Our target is a DUF4431 domain-containing protein from Enterobacterales, possibly just one domain of it: MLKEIWKSIFCFMIVFSSFSASATCLKEGDKVSLTGVVSEKLYYGPPGWGEDKANDEKLHEWILHLKQPLTCVTDADTDNQNWNQDVQLIMRDSNDYKANKSLLGKVVSIDGVIFLAETGYHMTPVLLDDAKFEVAGK

We start from this 73-residue minibinder: MDEERRRRERRRFARIIRRLVRRFVRRRSGSDEERFQRRRWLFRRVENIIRESPDESNAAVLAKVLRLLAAAA

Predicted starting complex, target first:
Amino acid sequence: MLKEIWKSIFCFMIVFSSFSASATCLKEGDKVSLTGVVSEKLYYGPPGWGEDKANDEKLHEWILHLKQPLTCVTDADTDNQNWNQDVQLIMRDSNDYKANKSLLGKVVSIDGVIFLAETGYHMTPVLLDDAKFEVAGK
Amino acid sequence: MDEERRRRERRRFARIIRRLVRRFVRRRSGSDEERFQRRRWLFRRVENIIRESPDESNAAVLAKVLRLLAAAA
């Protein structure tokens, strides 16, 4: 009897923990490590944001294409679920773009801080701020 | 004029704009992708307003943003 009660509690807690993990979203400010393929993509900026490409600013943004989409990222005013597979990177040190150019097209792991798009220069709904490439064997 | 105070005021102003746009879009129907595209479109219009208004006060710029949101409603 006691063993069956413990088994039931254990199974219930495992299932409950799984559902609780699914119900808990990432939020703005969370520190994470993300893995995917990094690429540099061309976007067009002001004033036409692509409607006048000859005169529009050219924006070369680094995008991490995740192996699996982020399941949930939220704040008080925004929910983003199950479609956030592309994450724009903002490097901690602007020199890291030049230093890591050879990694474009490769699978990488990147540490950073989750934040939600807040300007017209943000190309993905979720970004990784303060981003830094992980170095194997730090 | 203290340039650091001016930078702090600009950051607070940007947070106000961000919150207004996000709350405005959240109140509308649509998928998460559609709402993101609408937020980004609005932020791009806000960016253009700021670029066209280099000598205007934050209050004057905010008034233009509020008119943008009202027209988008």
């Amino acid at each position: 009897m006691l063993k069956e009660i413990w088994k039931s509690i254990f199974c219930f807690m495992i299932v409950f923990s799984s559902f609780s993990a699914s119900a808990t979203c990432l939020k703005e400010g969370d520190k994470v490590s993300l893995t995917g393929v990094v690429s540099e993509k061309l976007y067009y900026g002001p004033p036409g944001w692509g409607e006048d490409k000859a005169n529009d600013e050219k924006l070369h943004e680094w995008i991490l294409h995740l192996k699996q989409p982020l399941t949930c990222v939220t704040d008080a005013d925004t929910d983003n679920q199950n479609w956030n597979q592309d994450v724009q990177l903002i490097m901690r040190d602007s020199n890291d773009y030049k230093a890591n150019k050879s990694l474009l097209g490769k699978v990488v792991s990147i540490d950073g801080v989750i934040f939600l798009a807040e300007t017209g220069y943000h190309m993905t709904p979720v970004l990784l701020d303060d981003a830094k490439f992980e170095v194997a064997g730090k | 004029m203290d340039e650091e105070r001016r930078r702090r005021e600009r950051r607070r102003f940007a947070r106000i704009i961000r919150r207004l746009v996000r709350r405005f879009v959240r109140r509308r129907s649509g998928s998460d992708e559609e709402r993101f595209q609408r937020r980004r479109w609005l932020f791009r219009r806000v960016e253009n307003i700021i670029r066209e208004s280099p000598d205007e006060s934050n209050a004057a710029v905010l008034a233009k943003v509020l008119r943008l949101l009202a027209a988008a409603a």

The site is mostly loops. An acidic stretch of the target, D75 to D79, faces arginines on the binder's first helix. The second helix runs from the target's W83, along its segment from L116 to P125, to its P46, P47 and W49. All structures and outcomes here are computational predictions rather than experimental measurements. Each variant is compared with the baseline, the best design so far.

We begin with R to E at position 22, R to Y at 26 and R to Y at 44. The calculation strongly disfavors this variant and finds no reliable pose. Binder R22 and R26 had formed salt bridges with the target's E28, D75 and D79, so trading their positive charge for an acid and a neutral ring plausibly hurts.

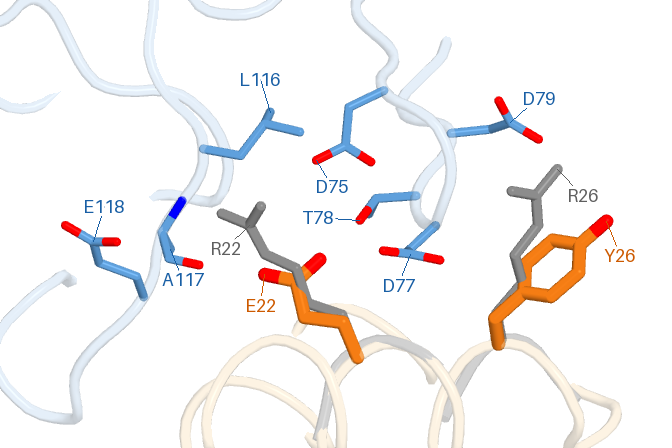
R to E at 22 and R to Y at 26, overlaid on the baseline pose near target D75, D77 and D79, with old side chains gray, new ones orange and target residues blue. Dashes in these pictures mark polar contacts in a single prediction; the text follows the consensus of the predictions, so the two can differ.

Next come D to H at position 32 and F to Q at 43. Predicted binding is much weaker. Binder H32 rests on target T78 and N80, giving up the aspartate's hold on W83 and the Q81 backbone. Binder Q43 stays against target E118 and T119 and adds a hydrogen bond, but binder F36 loses target W83. Leaving that tryptophan less covered may be the cost.

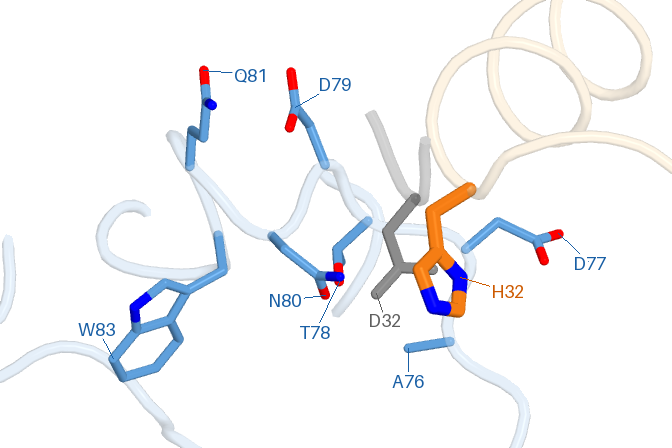
D to H at 32, with target T78, N80, Q81 and W83.

With R to K at position 26, R to F at 44 and R to D at 45, the modelled interaction gets far weaker. No convincing pose emerges. Lysine keeps its charge, but the other mutations remove positive charge near target W49, and we cannot separate their effects.

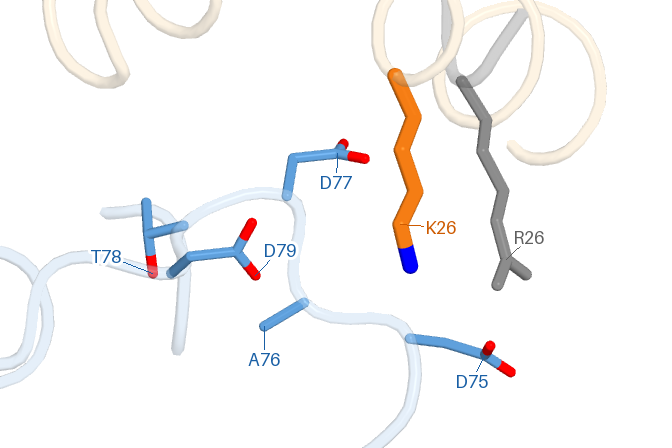
R to K at 26, with target D75, D77 and D79.

R to Q at position 45 and E to L at 47 are together predicted to be very harmful. Again the placement is uncertain. Binder R45 only grazed the target, whereas E47 lay against target W49 and Y121, making its replacement the likelier cause.

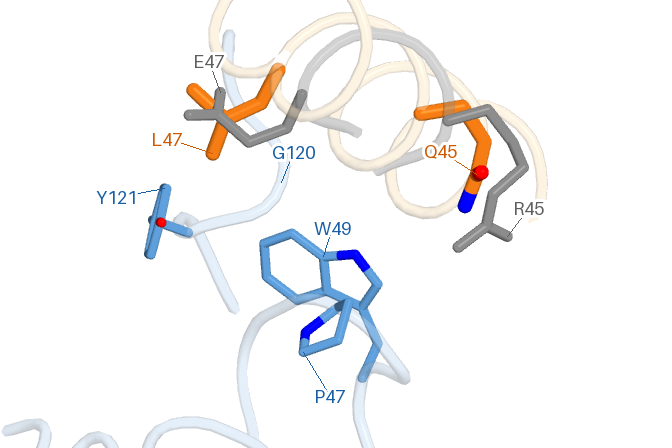
E to L at 47 and R to Q at 45, overlaid on the baseline pose near target P47, W49 and Y121.

Now take R to K at position 19, E to L at 33 and R to M at 40. This variant is disfavored by the calculation. Binder L33 still touches target W83, but M40 lacks the arginine's hydrogen bond to the target's M123 backbone, and K19 makes no lasting contact. Binder D32 also shifts from target Q81 and W83 toward D77, which may contribute.

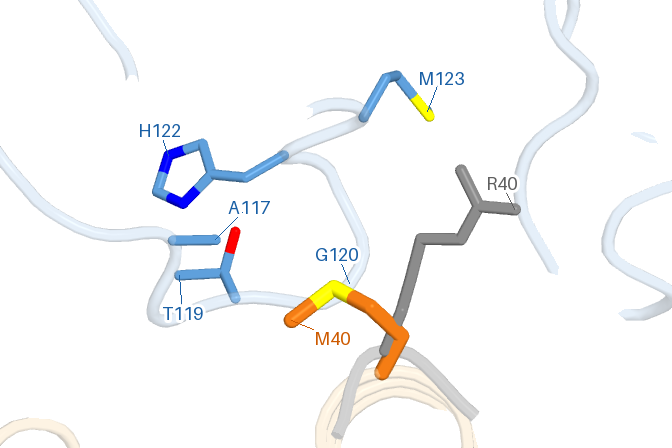
R to M at 40, with target A117, T119, H122 and M123.

For R to N at position 39 and R to Q at 51, predicted binding weakens sharply. Binder 39 goes from slight contact to none, and Q51 trades packing on target P46 for a hydrogen bond to Y121. Binder D32 and R44 lose their bonds to the target backbone, so the helix may sit less well overall.

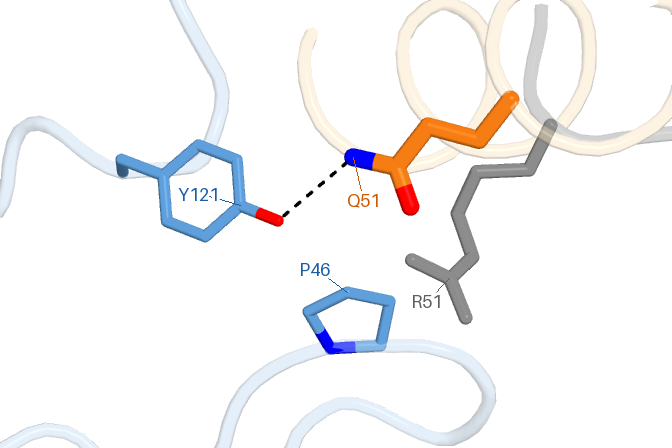
R to Q at 51, with target P46 and Y121.

We try R to K at position 18 and E to K at 47. The calculation heavily disfavors the pair, leaving no trustworthy pose. Lysine could in principle keep binder R18's salt bridge to target E118, so the charge reversal beside target W49 and Y121 is the more natural suspect.

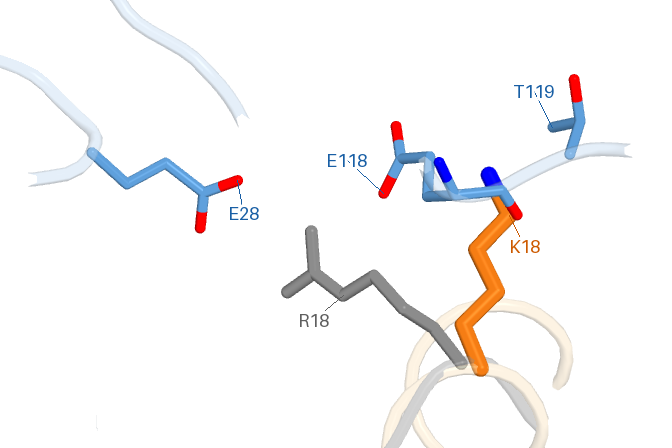
R to K at 18, overlaid on the baseline pose near target E118 and T119.

Then we have D to S at position 32 and F to W at 36. The modelled interaction gets stronger. Binder S32 hydrogen-bonds to target D79 and W83, and removes a negative charge beside the acidic loop. Binder W36 covers the same target residues as the phenylalanine, W83, A117, M123, T124 and P125, with a larger ring. Binder R35 and R39 also gain salt bridges to target D77. Either mutation could be responsible, and both enter the baseline.

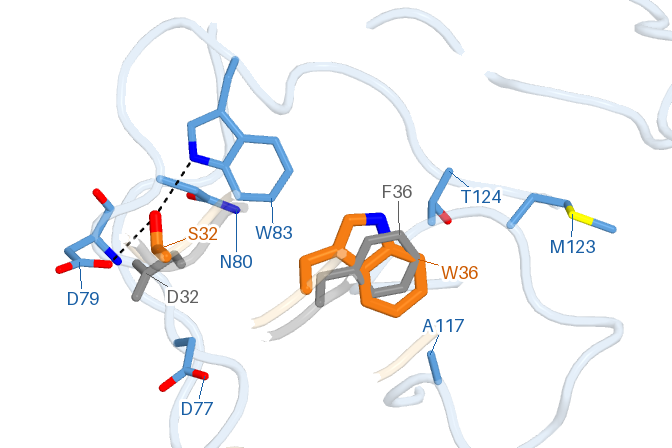
F to W at 36 and D to S at 32, with target D79, W83, A117 and M123.

W to H at position 36, R to H at 39 and E to Y at 47 are predicted to be severely harmful. The binder has no dependable pose. Histidine offers less nonpolar surface at 36 and, being mostly neutral, is a poor substitute for R39's salt bridge to target D77, though the mutation at 47 may matter too.

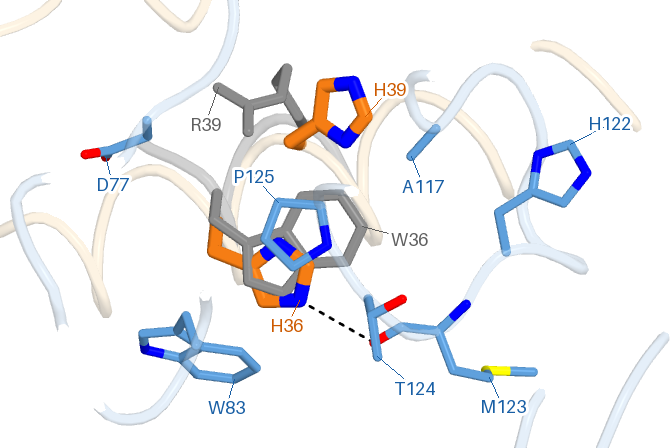
W to H at 36 and R to H at 39, with target D77, W83, M123 and P125.

With W to L at position 36 and F to Y at 43, predicted binding is far weaker. Binder L36 reaches only target W83, leaving A117 and M123 to P125 behind. Binder Y43 keeps its packing and adds a bond to the target's A117 backbone. The lost coverage suggests that 36 needs a broad ring.

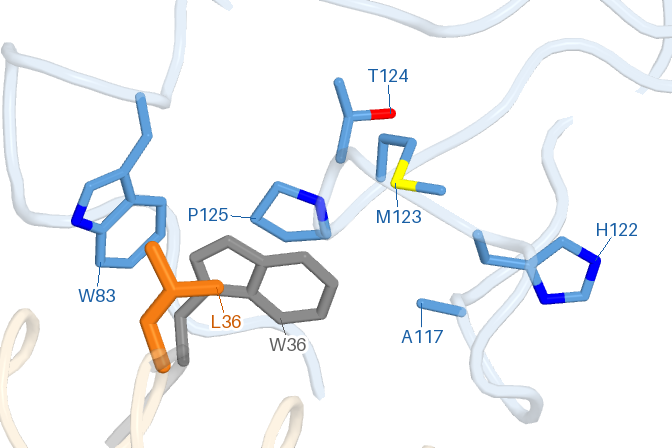
W to L at 36, with target W83, A117, M123 and P125.

Consider R to F at position 18, L to M at 20 and R to K at 26. The calculation favors this variant. Where binder R18 lay on target E118, F18 spans both E118 and T119, presumably against their carbon-rich parts. Binder K26 exchanges a salt bridge with target D75 for packing on D77, and M20 makes no steady contact. Binder E47 gains a bond to the target's G120 backbone, while R35 and R39 lose their salt bridges. All three mutations carry forward, with the credit unresolved.

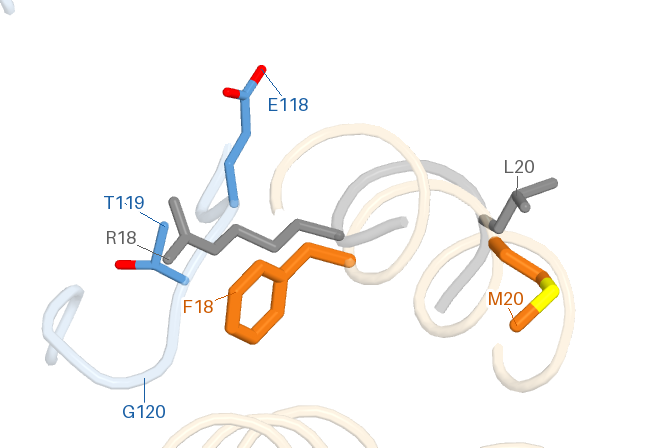
R to F at 18 and L to M at 20, with target E118, T119 and G120.

F to M at position 43 and R to Y at 44 are predicted to be harmless, with no clear gain. Binder M43 keeps target T119 but loses E118, while Y44 retains the backbone bond to target W49 and packs on W49 and G120. Tyrosine at 44 is therefore tolerable in this setting. The baseline stays.

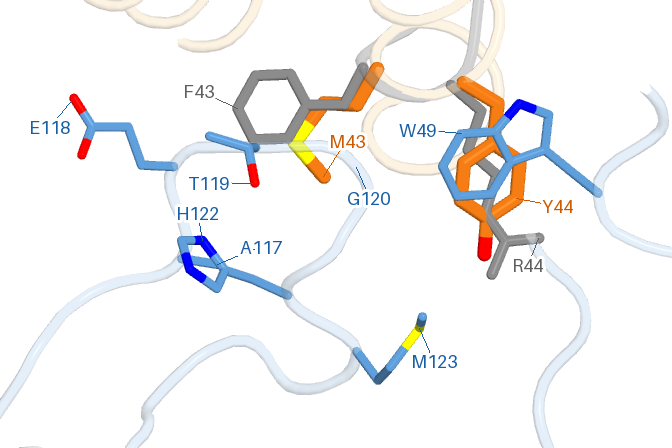
F to M at 43 and R to Y at 44, with target W49, E118, T119 and G120.

After E to N at position 33 and E to I at 47, the modelled interaction becomes much weaker. Binder N33 scarcely reaches target W83. Binder I47 packs on target P46, W49 and Y121, but loses the glutamate's hydrogen bond to the G120 backbone. Nonpolar packing may be no substitute for that polar contact.

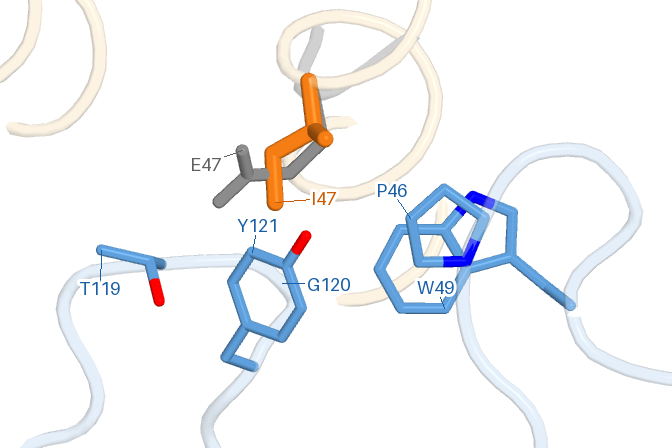
E to I at 47, with target P46, W49, G120 and Y121.

Our next variant has R to Y at position 19 and N to Y at 48. It is strongly disfavored by the calculation, which cannot settle on a pose. Binder R19 had no stable contact, but N48 hydrogen-bonded to target W49 and the P47 backbone. A bulky ring probably cannot reproduce that close fit.

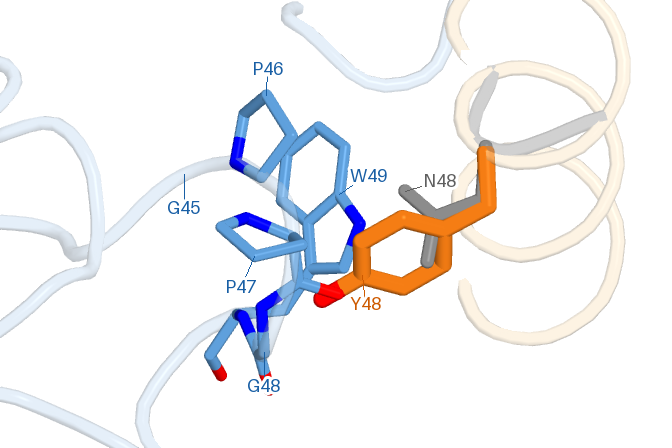
N to Y at 48, overlaid on the baseline pose near target P46, P47 and W49.

Changing F to Y at position 18 and S to F at 32 makes predicted binding much weaker. Binder Y18 keeps the same partners. Binder F32 packs on target D77, W83 and P125, but gives up the serine's bonds to N80 and W83, and binder E47 loses target G120. A large ring at 32 may displace the helix.

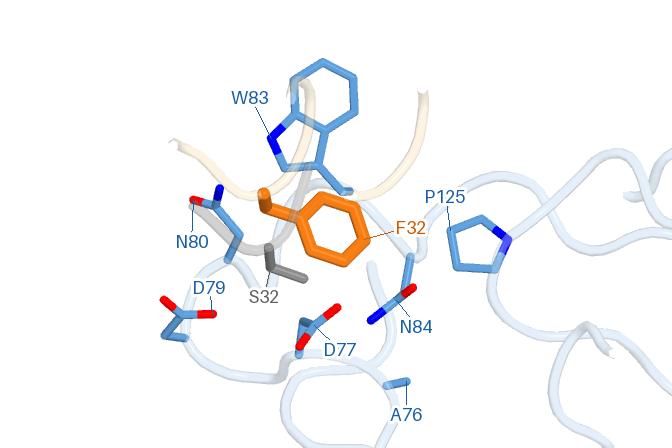
S to F at 32, with target D77, N80, W83 and P125.

F to L at position 18, R to K at 22 and E to V at 33 are predicted to do substantial harm. Binder L18 and V33 keep their packing partners, but K22 loses the arginine's salt bridge to target D75 and hardly touches L116. Charge alone may be insufficient here, since arginine reaches farther and offers more hydrogen-bond donors.

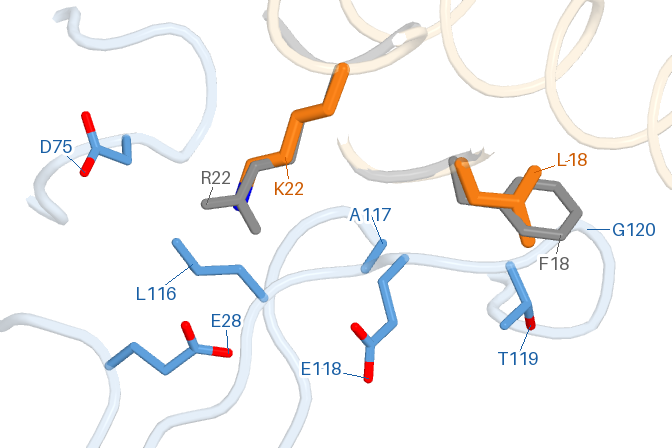
R to K at 22 and F to L at 18, with target D75, L116, E118 and T119.

With F to M at position 18 and R to A at 40, predicted binding is about unchanged. Binder M18 holds target E118 but loses T119, while binder R35 gains a salt bridge to target D77. Binder R40 only brushed target M123 in this baseline, so trimming it may cost little. Neither mutation is kept.

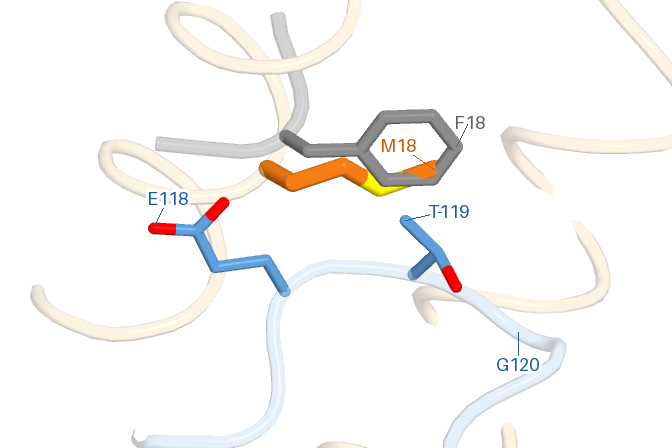
F to M at 18, with target E118, T119 and G120.

Now for R to Q at position 28 and R to L at 40. The pair is predicted to be helpful and becomes the baseline. Binder 28 lies in a loop, with no steady target contact before or after. Binder L40 packs on target G120, and binder R44 gains packing and a backbone bond there. Leucine may fit well against the exposed glycine, though it is never tested alone, and the earlier variants with methionine or alanine show no gain.

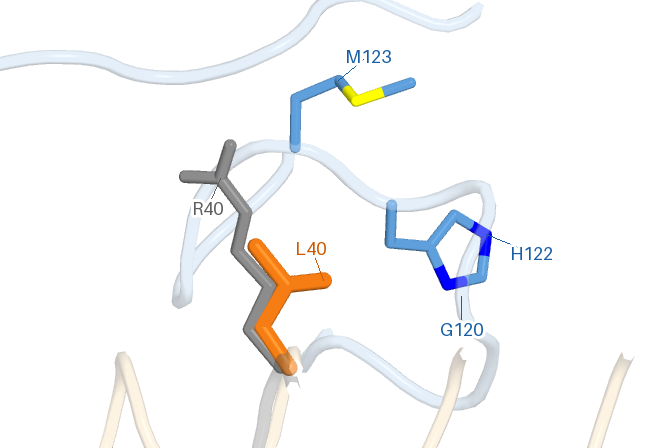
R to L at 40, with target G120, H122 and M123.

This is the best design overall, with a confidently modelled interface and much stronger predicted binding than the start: MDEERRRRERRRFARIIFRMVRRFVKRQSGSSEERWQRRLWLFRRVENIIRESPDESNAAVLAKVLRLLAAAA

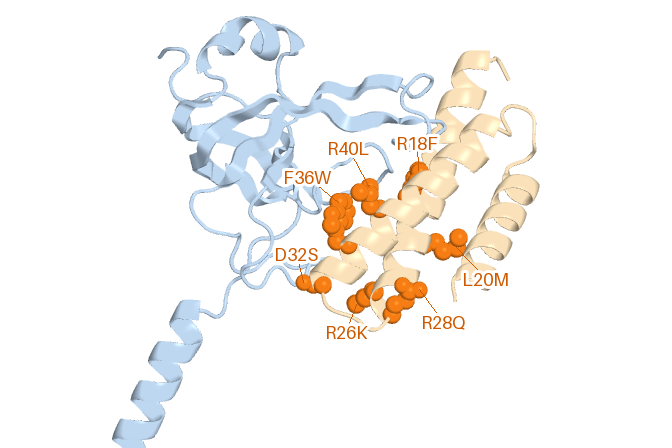
The whole final complex, with the target pale blue, the binder pale orange and side chains that differ from the start as orange spheres.

So what does this target want? Because mutations always come in groups, the lessons for single positions are inferences. The predictions favor a broad aromatic at binder position 36, with tryptophan covering target W83, A117 and M123 to P125. Nearby they favor a small polar serine at 32, with E33 also against target W83. Facing the acidic loop, they favor arginines at binder 22 and 39, paired with target D75 and D77, and accept lysine at 26.

Along target E118 to G120, the favored design presents nonpolar side chains: F18, F43 and L40, with methionine tolerated at 18 or 43. Around target P46, P47, W49 and Y121, it keeps binder R44, E47, N48 and R51, which combine packing with hydrogen bonds, although tyrosine can stand in at 44.

The predictions argue against smaller side chains at binder 36, rings at 32 or 48, and replacing R22 or E47, since every variant containing one of those mutations is strongly disfavored.